Side-chain changes in a nanobody designed against a Bacillaceae phage tail protein

The starting design was a 120-residue nanobody (VHH) that met its target, a phage tail protein from Bacillaceae, with all three CDRs and one face of its framework. All structures and effects described here were computed by structure prediction, and none was measured.

Target sequence: MIEGRKYLHNTTSFLIYNAGDTQVDPRHMPLRITFTGASENLKIKNKTTKEEWIYTGTTTDTDIIVIDQVRSTKNSLSIVRDTNKELITLNSGFNDFEITGATGAFSISFDFRFYYL

Starting design: EVQLVESGGGLVQPGGSLRLSCTTSTSISRLLAVGWYRQAPGKQRELVASILFDGRTIYADSMKGRFTISRDNARNTVFLEMNNLTTEDTAVYYCNAMKLISRAEIYDYWGQGTQVTVSS

Residues were numbered sequentially along each chain, without an antibody numbering scheme. Binder residues A33, L52, F53 and M98 gathered around target F94, while binder L32, F53 and I106 lay against target Y17. In the framework, Y37, R45 and L47 covered target T11 and S13, Q44 hydrogen-bonded to the backbone of target G104, and D61 formed a salt bridge with target K47. Each step changed the best binder so far, called the template, and was compared with it.

Step 1, L100P in CDR3, was predicted to impair binding. The leucine had rested against target A19, and the variant could not be placed reliably. Proline restricts the backbone and may have distorted the loop.

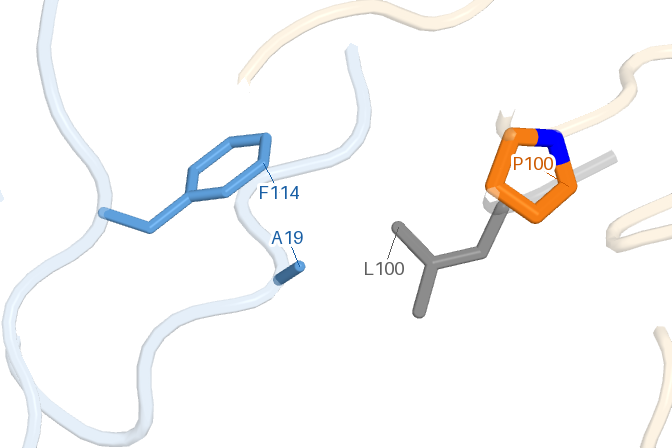
L100P near target A19 and F114, with the old side chain in gray, the new one in orange and target residues in blue. Here and below, any dashes link polar atoms that lie close in one sampled model; only those that persist from model to model count as bonds in the text.

Step 2 combined L32E in CDR1 with D108S in CDR3, and predicted affinity sank below the template's. Binder L32 had touched target Y17, whereas D108 had no steady partner. No dependable pose emerged. A charge beside the aromatic ring may have been costly, but the two changes were not separated.

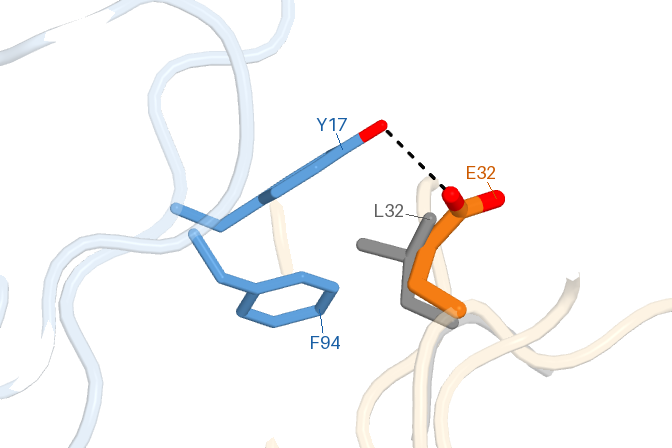
L32E near target Y17 and F94.

Step 3, L32Y with R103W, was computed to be worse than the template. Binder L32 had contacted target Y17, and R103 in CDR3 had lain against target Y116, with a backbone hydrogen bond between them. The variant's placement was uncertain, and either aromatic replacement could have been responsible.

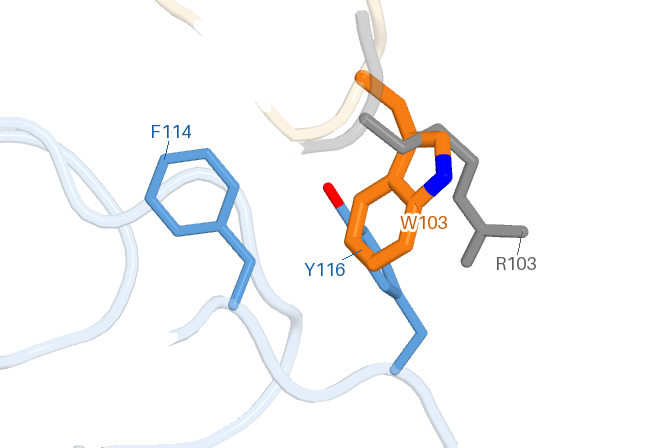
R103W near target F114 and Y116, with the variant laid onto the template's pose.

With R103A in step 4, the binder's hold was expected to loosen. No convincing complex was obtained. Alanine lacks the long side chain that had lain against target Y116, suggesting that this position supplied more than a backbone hydrogen bond.

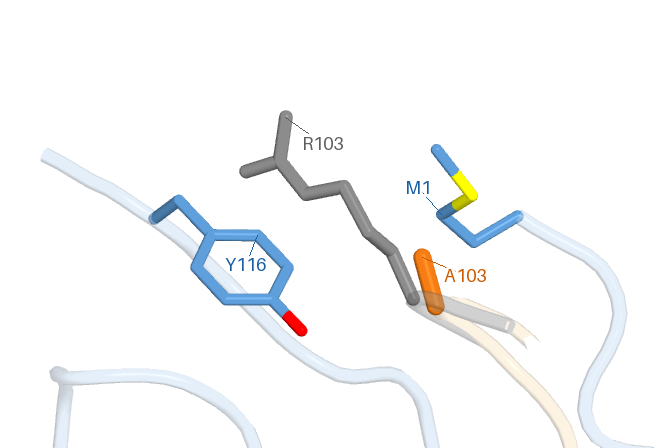
R103A near target M1 and Y116.

In step 5, F53I in CDR2 was predicted to bind about as well as the template. Isoleucine gave up the ring's contacts with target Y17 and F94, and binder L100 lost its contact with target A19. These contacts appeared to contribute little.

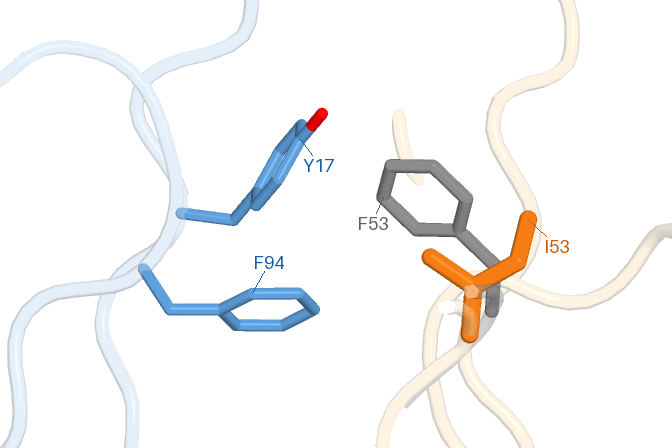
F53I near target Y17 and F94.

For step 6, the model suggested that I106W in CDR3 left affinity higher than before. Isoleucine had touched target Y7, Y17 and F114. Tryptophan kept these partners, reached target I16, and added a backbone hydrogen bond with Y7 and a hydrogen bond to the backbone of Y17. Its broad ring, which carries a hydrogen-bond donor, probably suited this aromatic patch. Binder R45 and L47 also gained backbone hydrogen bonds with target T12 and S13, although binder L100 eased away from target A19. The variant became the template.

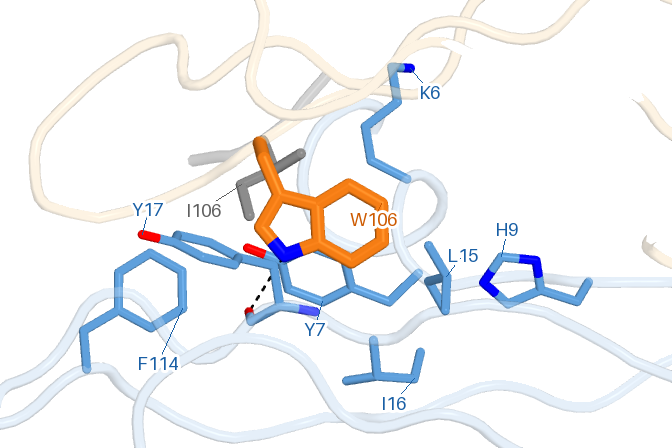
I106W among target Y7, I16, Y17 and F114.

Step 7, M98Y in CDR3, was predicted to impair binding severely. Methionine had fitted against target L15 and F94, and the variant had no reliable pose. A rigid ring probably could not follow the flexible chain's path.

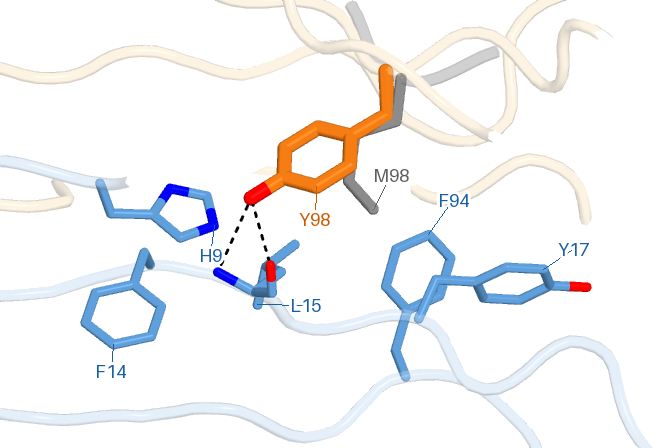
M98Y near target L15, Y17 and F94.

Step 8 repeated F53I on the new template, and predicted affinity stayed level. Contact with target F94 disappeared, again suggesting that the binder's ring was dispensable.

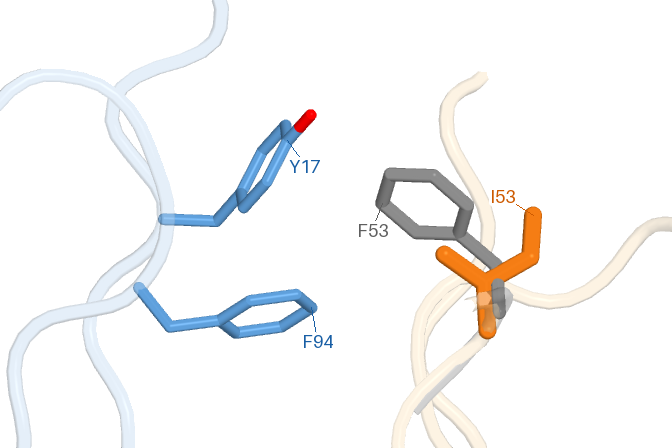
F53I beside target Y17 and F94.

Step 9, L32R, was computed to be far worse than the template. Leucine had offered target Y17 a nonpolar surface, and with arginine the complex became uncertain. Every replacement tried here was more polar and belonged to a poorer variant, consistent with a hydrophobic preference, although only arginine was tested alone.

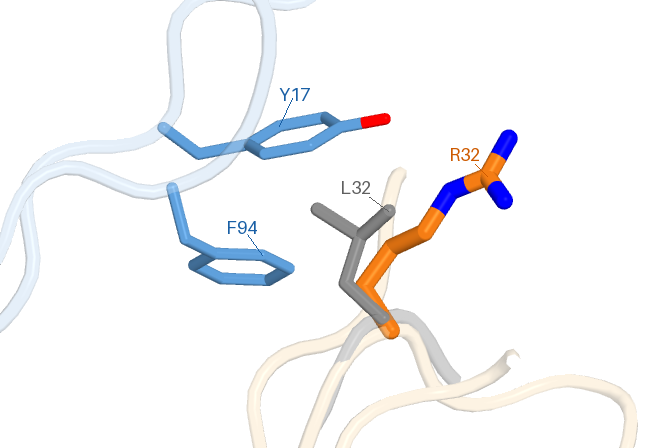
L32R near target Y17 and F94.

With M98I in step 10, the binder's hold was expected to loosen greatly. The model could not settle on a placement. Isoleucine is hydrophobic but branches near the backbone, so the space against target L15 and F94 seemed to require methionine's slender shape as well as its nonpolar character.

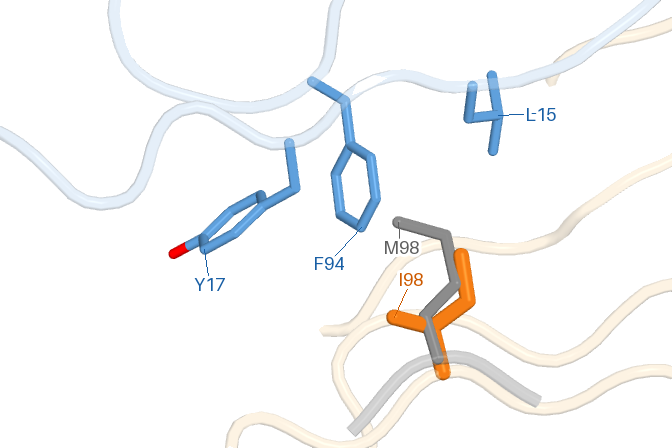
M98I near target L15, Y17 and F94.

The L100V variant of step 11 was predicted to bind much less avidly than the template. Leucine had only grazed target Y17, A19 and F114, yet valine left no trustworthy pose. Such slight contacts did not explain so large a loss.

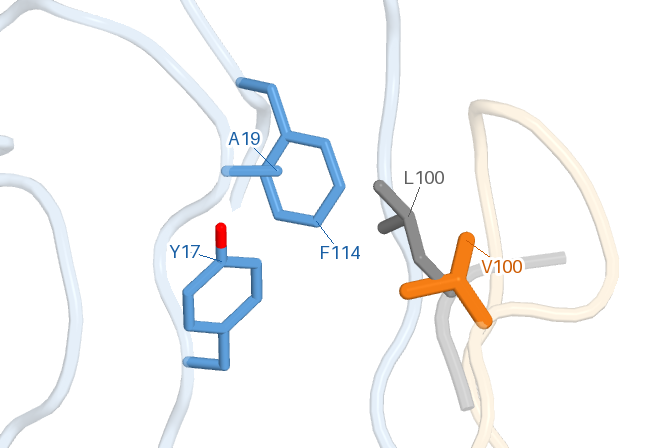
L100V near target Y17, A19 and F114.

For step 12, the model suggested that L100F lowered affinity. Phenylalanine made fuller contact with target Y17 and A19 than leucine had, but binder R103 lost its backbone hydrogen bond with target Y116. Together with the proline and valine results, this hinted that leucine helped to maintain the shape of CDR3.

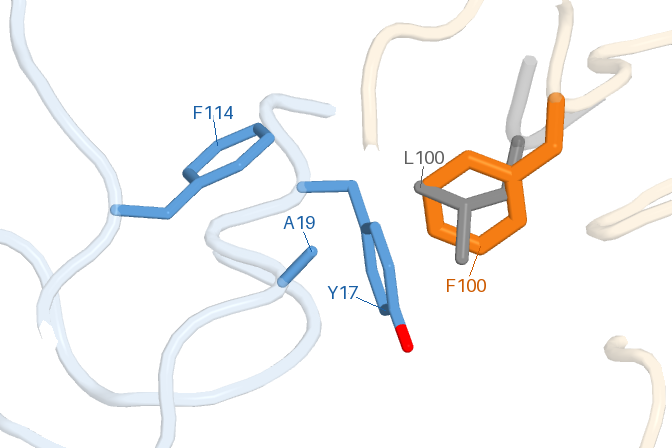
L100F near target Y17, A19 and F114.

Step 13, E105K in CDR3, gave a binder predicted to be equivalent to the template. Both side chains merely brushed target Y7 and F114, so charge at this position appeared to matter little.

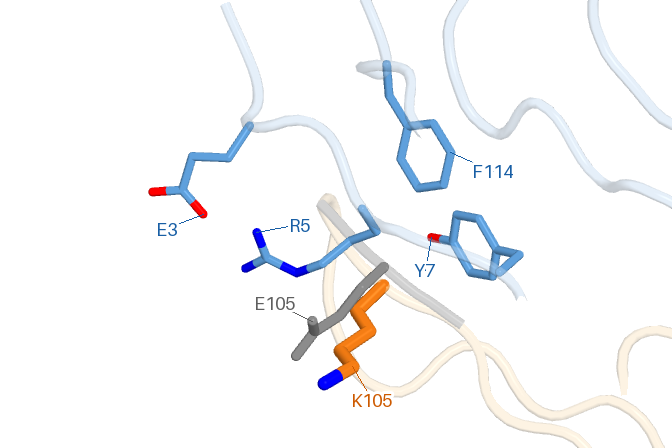
E105K near target E3, R5, Y7 and F114.

Step 14 paired R56S in CDR2 with Y107Q in CDR3, and predicted affinity rose above the template's. Binder R56 had skimmed target F94, and Y107 had leaned on target K6. Neither replacement kept a steady contact, while binder L47 gained one with target L15. The contacts did not clearly explain the gain, and neither change could be credited alone. Both were carried forward.

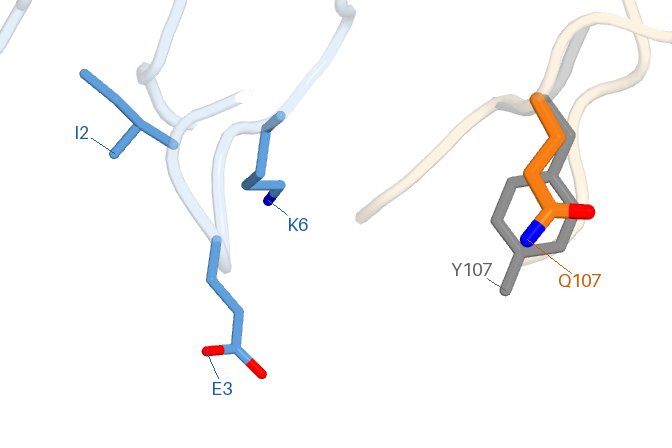
Y107Q near target I2, E3 and K6.

Step 15, W106S, was computed to be worse than the template. Serine retained the backbone hydrogen bond with target Y7 but lost the packing against Y7, I16, Y17 and F114 and the bond to Y17. A new contact between binder M98 and target Y17 did not compensate, supporting a role for the tryptophan ring itself.

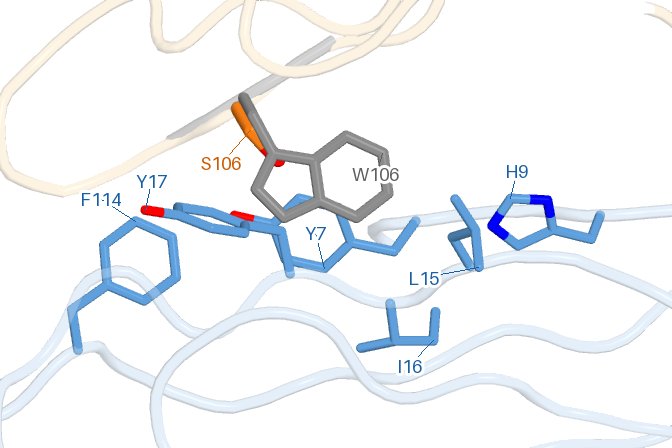
W106S among target Y7, I16, Y17 and F114.

With L52F in step 16, the binder's hold was expected to weaken sharply. This CDR2 leucine had sat against target F94, and the variant's position was unresolved. The larger ring may have crowded the cluster around that target residue.

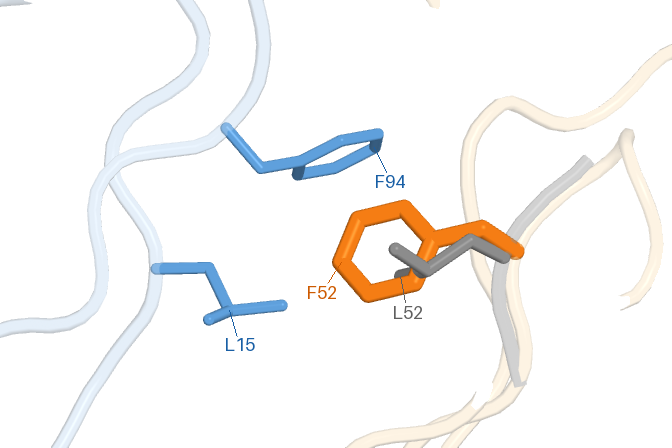
L52F near target L15 and F94, with the variant laid onto the template's pose.

The L52V variant of step 17 was predicted to bind about as well as the template. Valine still reached target F94, suggesting that the site tolerated a smaller aliphatic group more readily than extra bulk. Leucine was retained.

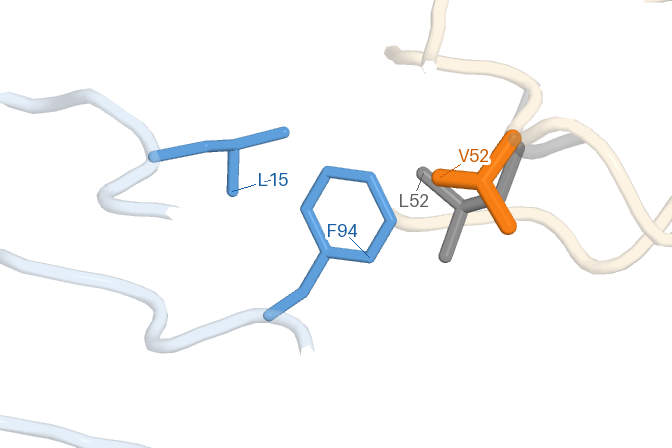
L52V near target L15 and F94.

For step 18, the model suggested that D108Q raised affinity. Aspartate had scarcely reached target H9, whereas glutamine hydrogen-bonded to H9 and to the backbone of target L8. Its extra length and its amide, which can both donate and accept hydrogen bonds, probably allowed this. Binder W110 also came to rest on target T11. This variant became the template.

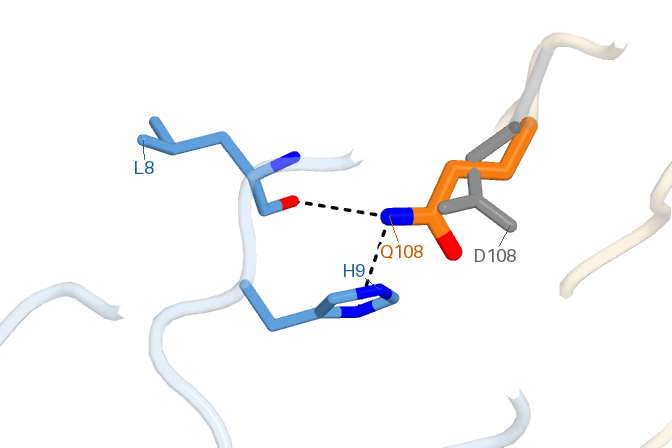
D108Q near target L8 and H9.

Step 19, S50L in CDR2, was predicted to impair binding. Leucine pressed against target L15, which serine had hardly touched, and binder L32 and Y37 gained contacts. However, binder A33 lost target F94, and binder R45 and L47 each lost a backbone hydrogen bond, with target T12 and S13 respectively. The added bulk may have shifted the binder.

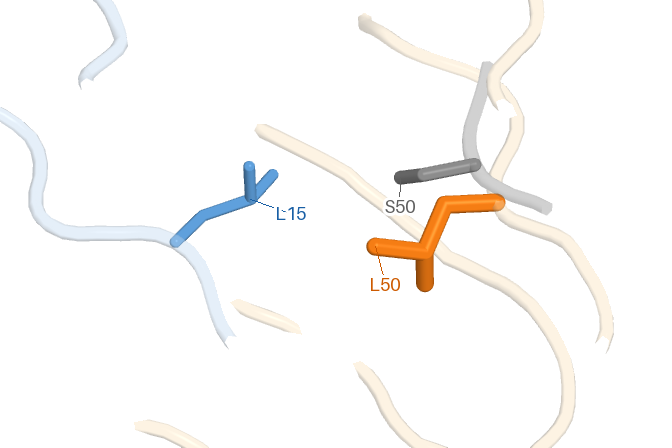
S50L beside target L15.

The best design overall was that of step 18, carrying R56S, I106W, Y107Q and D108Q. It was predicted to bind far better than the starting design, and its interface was modelled with confidence.

Final design: EVQLVESGGGLVQPGGSLRLSCTTSTSISRLLAVGWYRQAPGKQRELVASILFDGSTIYADSMKGRFTISRDNARNTVFLEMNNLTTEDTAVYYCNAMKLISRAEWQQYWGQGTQVTVSS

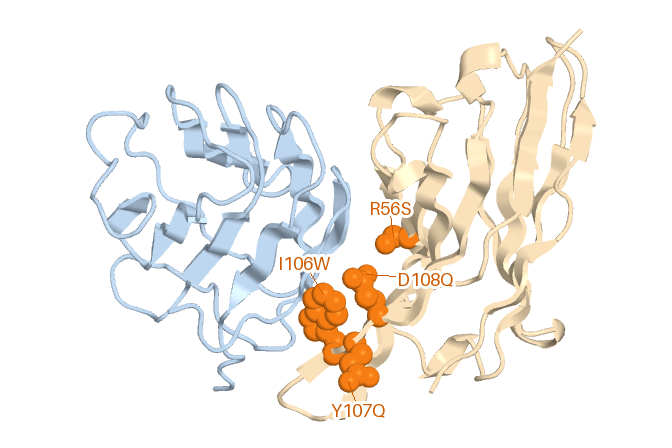
The final complex, with the target in pale blue, the binder in pale orange and side chains that differ from the start as orange spheres.

For this target, the predictions favored a binder with tryptophan at 106 against target Y7, I16, Y17 and F114, and glutamine at 108 bonding to target L8 and H9. Over target L15, Y17 and F94, they favored binder L32, a flexible M98, and leucine or valine at 52. They also favored keeping binder L100, R103 against target Y116, and the small S50, with S56 and Q107 supported only as a pair. The framework contacts along target T11 to S13 and the salt bridge to target K47 were present in the best design but were never tested directly. Binder positions 53 and 105 tolerated the changes tried. The predictions argued against charge at 32, added bulk at 50 or 52, a ring or branch at 98, and short side chains at 103 or 106.